Side-chain changes in a minibinder against serine acetyltransferase

The target was serine acetyltransferase from Bacillales: MMKLFKTDWKANLKNPQTIMALFTYRFGNWVYYRVKSGLIRKPLWLLYRIMDVLFVRIVASGELHAEAQIGDALHLPHGLNGIIISPKAVIGNNATIFHQVTIGGRNNLGEPVIGDRAFIGVGSKILGPVTLGNDVNIGAMSVVVKDVPDNASAVGIPARNILRDEPKPENTR

The starting binder was: SDDDDDEAYRNLRRWLPRLIDRLERFFLRRFGGRGSRLIRRIFRVVRAFSDHFVRFLRREFRQ

Every structure and effect on binding described here was computed rather than measured.

1. The first variant made the changes E7->Q and L57->F in the starting binder, the initial template. Binder E7 had rested against target K14, and L57 against target F5. Per the model, the pair probably impaired recognition of the target, and the template was kept. F57 added target W9, but Q7 held no lasting contact, so the extra aromatic packing apparently did not offset the pair's costs.

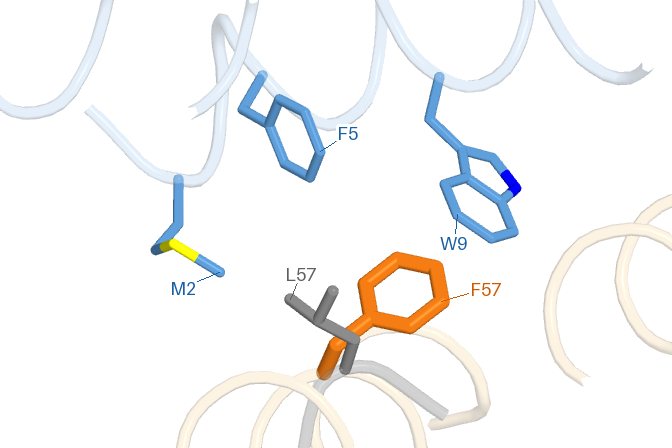
L57->F beside target M2, F5 and W9, with the old side chain gray, the new one orange and target residues blue. These views use one predicted model apiece and draw its polar contacts as dashes; the text goes by what most predictions agree on, which may be fewer bonds.

2. F56->K and E60->S changed binder residues that had lain against target M2 and grazed target K6, respectively. The complex was predicted to bind more tightly, and this variant became the template. K56 still touched M2, while S60 settled against K6 with a backbone hydrogen bond. The shorter serine may have allowed a closer approach, though neither change was tested alone.

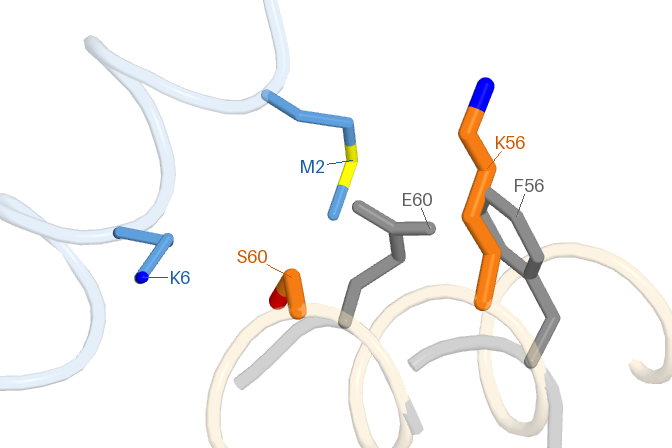
E60->S and F56->K with target M2 and K6.

3. L57->F was tried alone, where the leucine now touched target M2, F5 and W9. Following this change, the complex showed greatly impaired predicted binding, and the leucine stayed. The variant could not be placed reliably on the target, suggesting that the larger ring fitted poorly among this template's side chains.

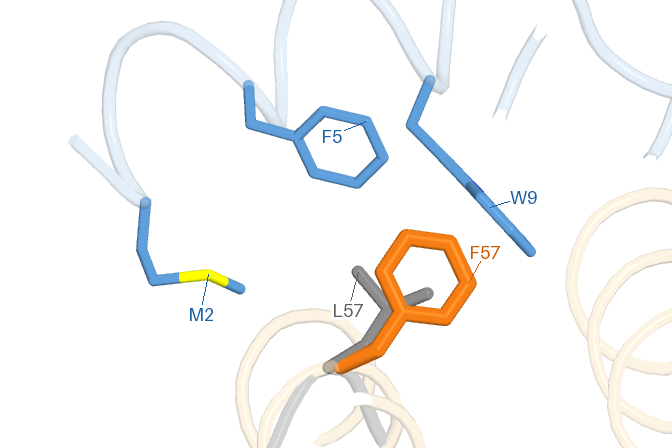
L57->F overlaid on the template's pose, near target M2, F5 and W9.

4. A8->G came with N11->L. Binder A8 had nestled against target W9 and L13, while N11 had no stable partner. In the model, recognition probably suffered badly, and both changes were dropped. L11 reached target K14, but G8 only brushed W9. Glycine removes a packing methyl group and tends to loosen helices, either of which may have mattered.

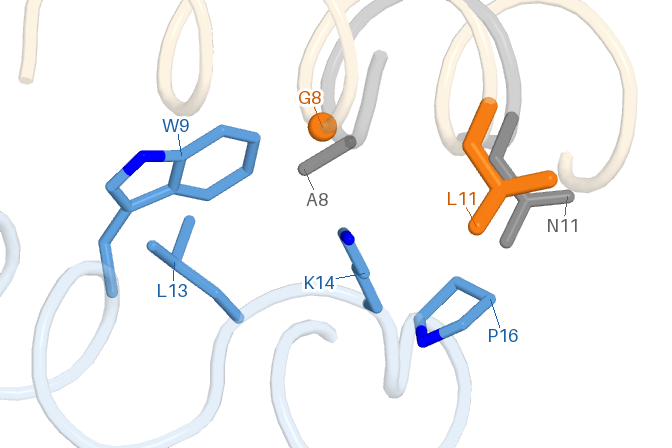
A8->G and N11->L with target W9, L13, K14 and P16.

5. S50->H replaced a serine that had lightly touched target M20 and F55. The complex was predicted to bind far less tightly than the template, which was retained. H50 found no steady partner, and the binder lost contacts with target P16 and L54, along with the hydrogen bond to target K6. The ring was probably too bulky here and shifted the helices.

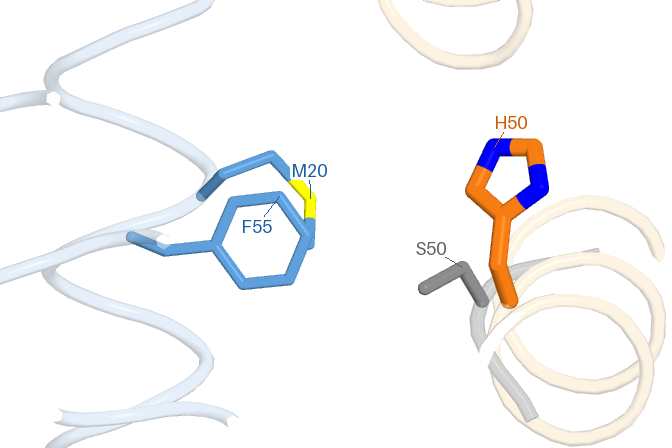
S50->H beside target M20 and F55.

6. V46->A was paired with S60->E. Binder V46 had contacted target L54 and F55, and S60 had hydrogen-bonded to target K6. Following these changes, modelled binding was much weaker, and neither was kept. A46 made no lasting contact and E60 merely grazed K6, so the second helix had probably lost support at separate points along its length.

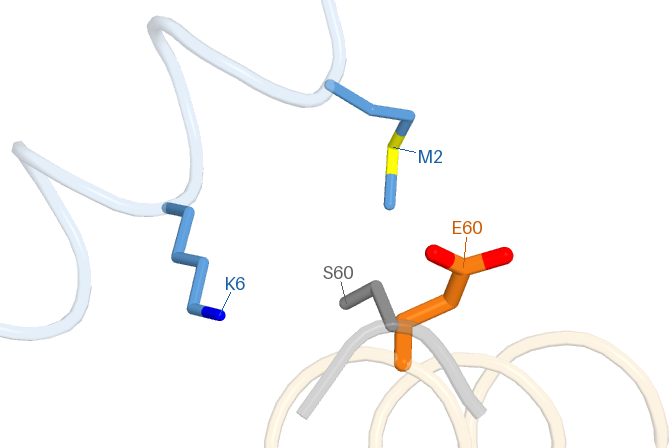
S60->E with target M2 and K6.

7. A8->G was combined with K56->V. The alanine had touched target W9 and L13, and the lysine target M2. Per the model, the pair probably impaired recognition severely, and the template stood. G8 only skimmed its partners, V56 let go of M2, and binder D5 lost its salt bridge to target K10. This again cast suspicion on glycine without isolating its effect.

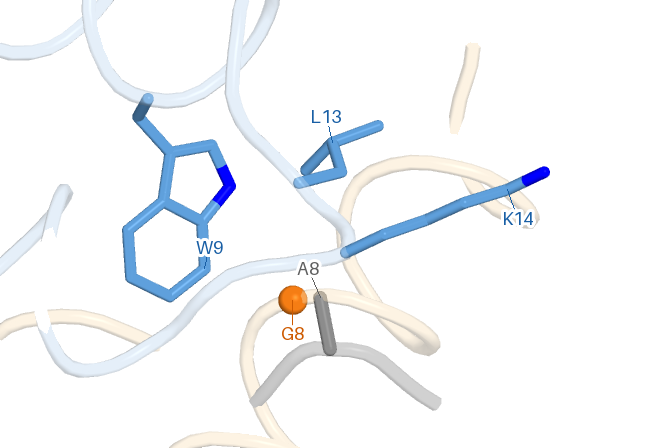
A8->G near target W9, L13 and K14.

8. L16->A and F27->W altered the first helix, where L16 had met target M20 and F55, and binder F27 had met target L54 and I58. The complex was expected to bind far less tightly than the template and was set aside. No dependable binding arrangement emerged. A cavity left by alanine or crowding by tryptophan could have been responsible.

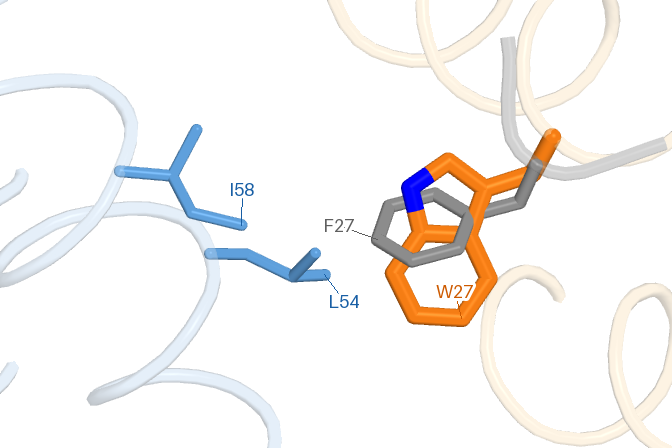
F27->W superimposed on the template's pose, beside target L54 and I58.

9. W15->F came with F49->A. Binder W15 had covered target P16, Q17 and M20, and F49 had sat among target F23, F27, L47 and M51. Following these changes, predicted binding fell sharply, and both were discarded. The binder's position became uncertain, perhaps because shrinking an aromatic residue on each helix removed too much nonpolar surface at once.

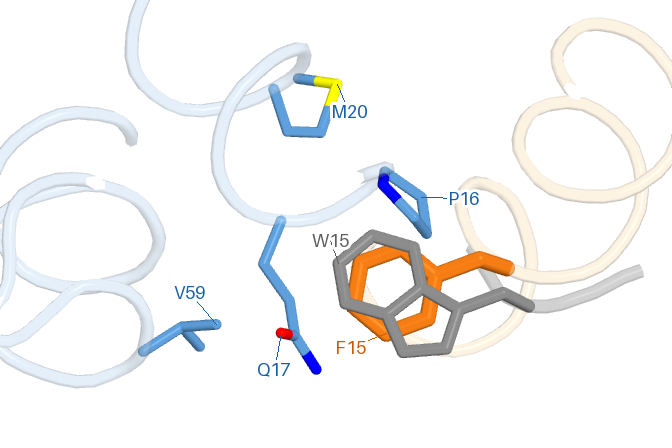
W15->F with target P16, Q17, M20 and V59.

10. F61->L replaced a ring that had leaned on target W9. According to the model, it probably enhanced recognition, and the variant became the template. L61 kept the W9 contact, while binder L12 lost target P16. The contacts did not explain the gain, though leucine may have fitted more easily beside the tryptophan.

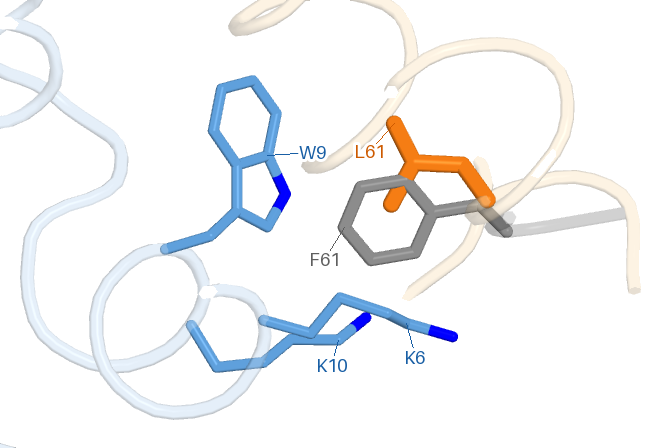
F61->L among target K6, W9 and K10.

11. D4->Y and L61->V changed residues that had brushed target L13 and pressed against target W9, respectively. The complex was predicted to bind much less tightly, so the template remained. The model found no trustworthy placement. Valine is shorter than leucine and less suited to helices, but the bulky tyrosine could equally have interfered.

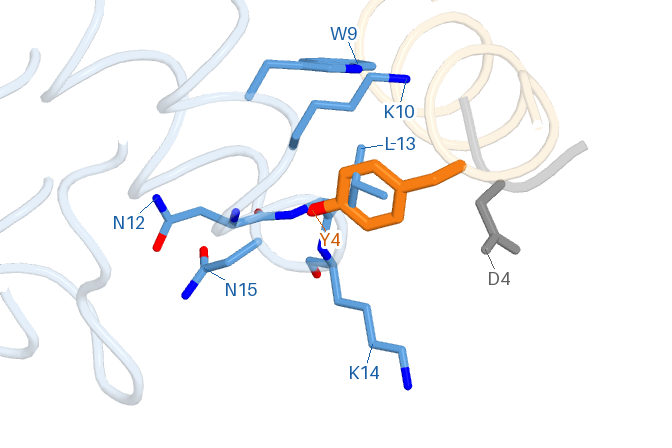
D4->Y overlaid on the template's pose, with target W9, K10, N12, L13, K14 and N15.

12. L19->T was combined with L57->F. Binder L19 had touched target F55 and V59, and L57 target F5 and W9. Following these changes, the complex showed improved predicted binding, and both entered the template. F57 spanned target M2, F5, K6 and W9. T19 largely withdrew from F55 and V59, which binder W15 now reached. Because F57 had fared poorly while binder F61 was present, L61 may have made room for it, although T19 could also account for the gain.

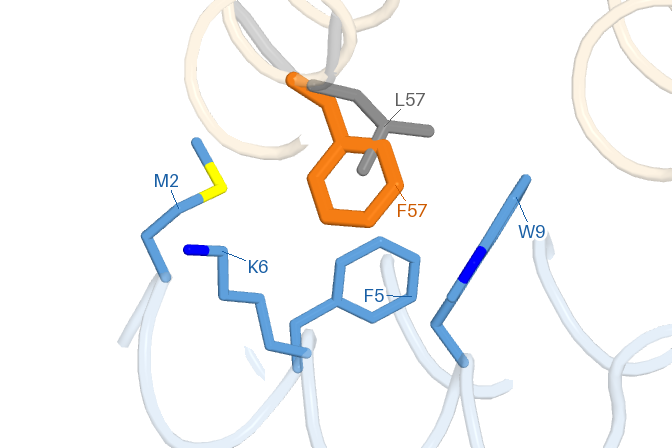
L57->F with target M2, F5, K6 and W9.

13. F53->Q was paired with L61->D. Binder F53 had lain against target F5, M20 and F23, and L61 against target W9. Per the model, recognition was probably greatly impaired, and neither change was adopted. No reliable complex was obtained, plausibly because polar and charged groups gain little from leaving water to face hydrophobic side chains.

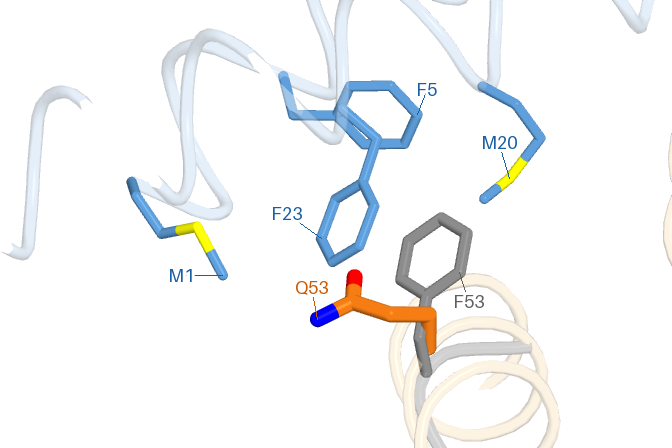
F53->Q superimposed on the template's pose, near target M1, F5, M20 and F23.

14. Y9->R replaced the binder tyrosine that had rested on target W9. The complex was predicted to bind less tightly than the template, and the tyrosine stayed. R9 still touched W9, but binder K56 lost target M2. An aromatic ring may have suited the tryptophan better than a flexible, charged chain.

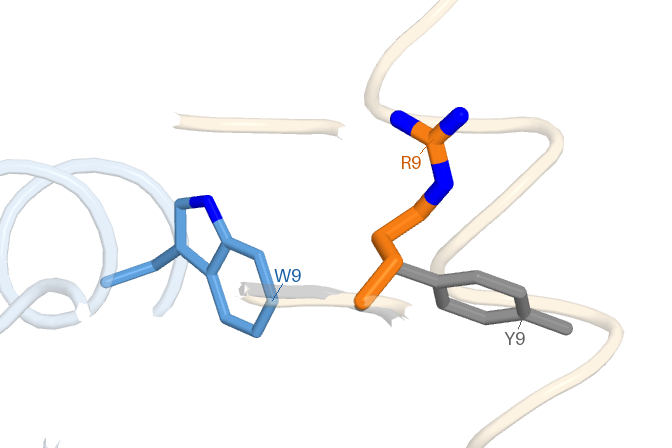
Binder Y9->R beside target W9.

15. L16->T and L23->A changed leucines that had contacted target M20 and F55, and target L54 and V59, respectively. Following these changes, the complex showed impaired binding in the model, and both leucines were retained. T16 kept only M20 and A23 only L54. Despite new contacts elsewhere, the shorter side chains probably left this hydrophobic patch poorly covered.

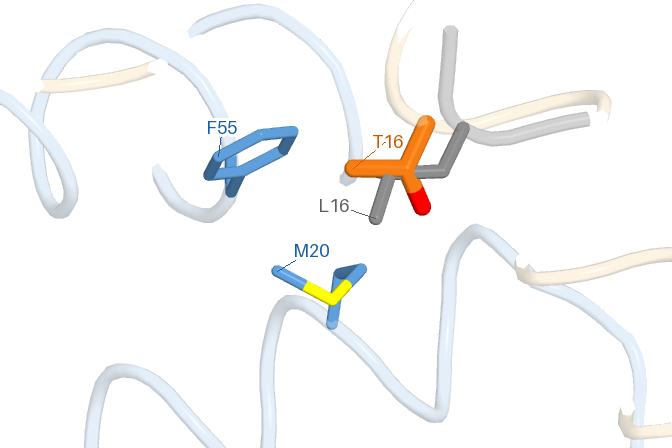
L16->T with target M20 and F55.

16. F57->G removed the ring that had spanned target M2, F5, K6 and W9. The model indicated that this probably impaired recognition, and the template was kept. G57 only grazed M2 and W9. Lost packing and a more flexible helix were both likely costs.

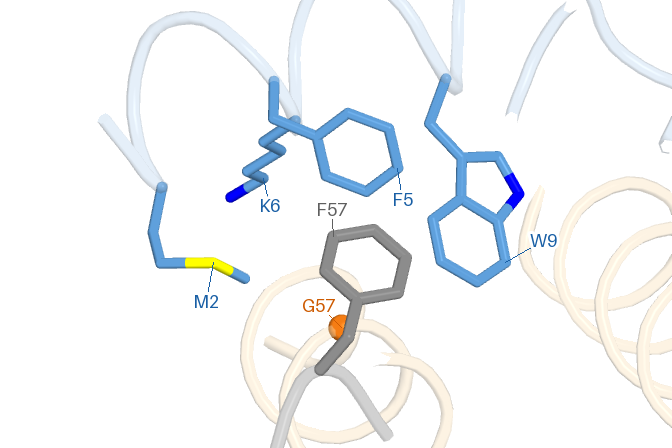
F57->G near target M2, F5, K6 and W9.

17. F49->A came with F57->L. Binder F49 had touched target F23, F27, L47 and M51, and F57 target M2, F5, K6 and W9. The complex was predicted to bind about as tightly as the template, which stayed in place. A49 kept only L47 and L57 only W9, while binder V46 regained target F55. The contacts did not explain this tolerance, but it hinted that W15->F had been the costlier change in variant 9.

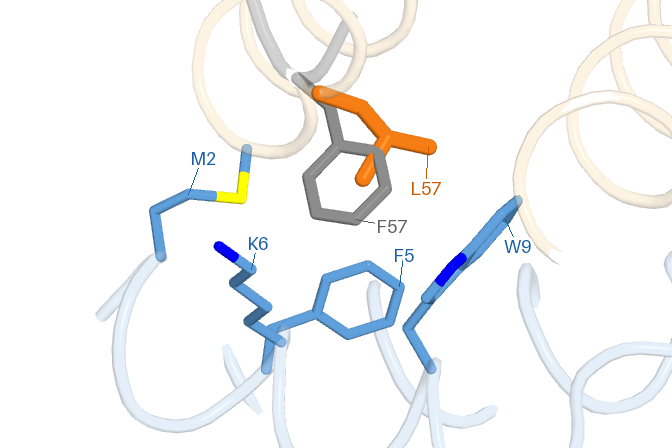
F57->L beside target M2, F5, K6 and W9.

18. D4->G was combined with V46->R. Binder D4 had skimmed target L13, and V46 had sat against target M51 and L54. Following these changes, computed binding was far weaker, and both were rejected. The binder had no well-defined position. A long, charged arginine probably suited this nonpolar site poorly, though the glycine may have contributed.

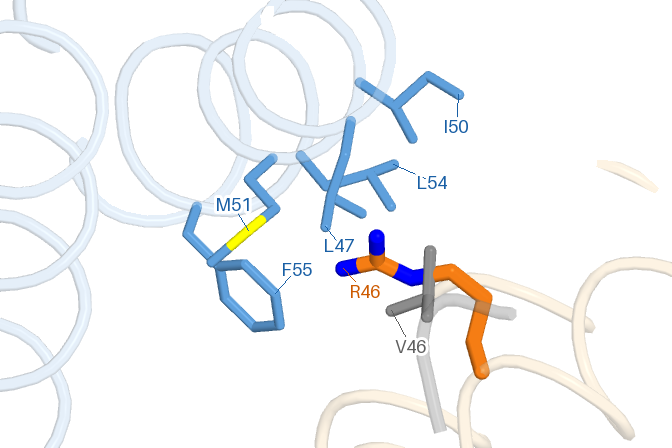
V46->R with target L47, I50, M51, L54 and F55.

19. A8->R was paired with F53->Y. The alanine had contacted target W9 and L13, and the phenylalanine target F5, M20 and F23. Per the model, the pair probably impaired recognition severely, leaving the template unchanged. No convincing placement was found. Arginine may have overfilled a small space, or the tyrosine hydroxyl may have been buried without a partner.

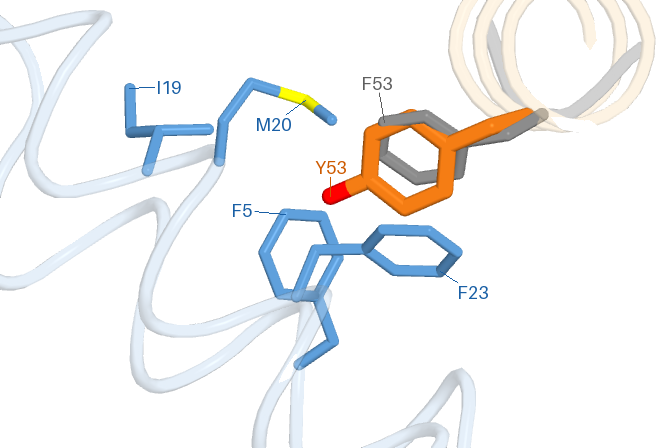
F53->Y overlaid on the template's pose, among target F5, I19, M20 and F23.

The best design overall was variant 12, which carried L19->T, F56->K, L57->F, E60->S and F61->L and was predicted to bind far better than the start, with a confidently modelled interface. Its sequence was: SDDDDDEAYRNLRRWLPRTIDRLERFFLRRFGGRGSRLIRRIFRVVRAFSDHFVRKFRRSLRQ

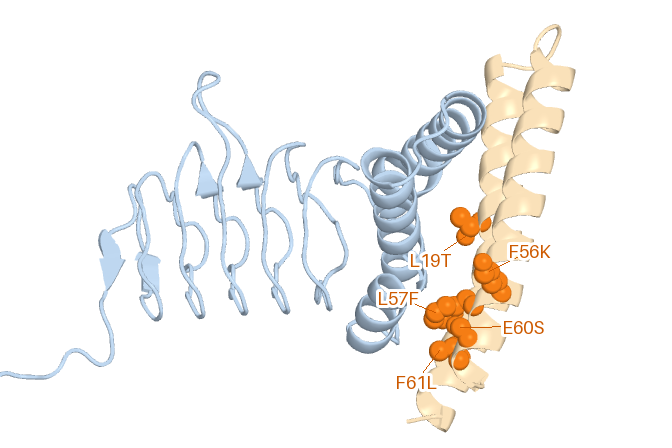
The whole final complex, with the target pale blue, the binder pale orange and side chains that differ from the start as orange spheres.

The predictions favored a broad hydrophobic face spread over both binder helices. On the first, W15, L16, I20, L23 and F27 covered the target surface around M20, L54, F55, I58 and V59, and variants that shortened binder position 15, 16 or 23 lost ground. On the second, they favored a compact nonpolar V46 against target M51 and L54, a small S50, and F53 against target F5, M20 and F23. Binder F49 was well packed but appeared replaceable, and binder position 19 accepted threonine.

Around target W9, the predictions favored a small A8, an aromatic Y9 and a leucine at binder position 61, with F57 succeeding only alongside L61 and T19. Polar contacts bordered this cluster, from binder D5 to target W9 and K10 and from binder S60 to target K6. The model's results argued against glycine at binder positions 8 and 57, extra bulk at 8 and 50, and polar or charged groups at 46, 53 and 61, although many of these lessons rested on paired changes.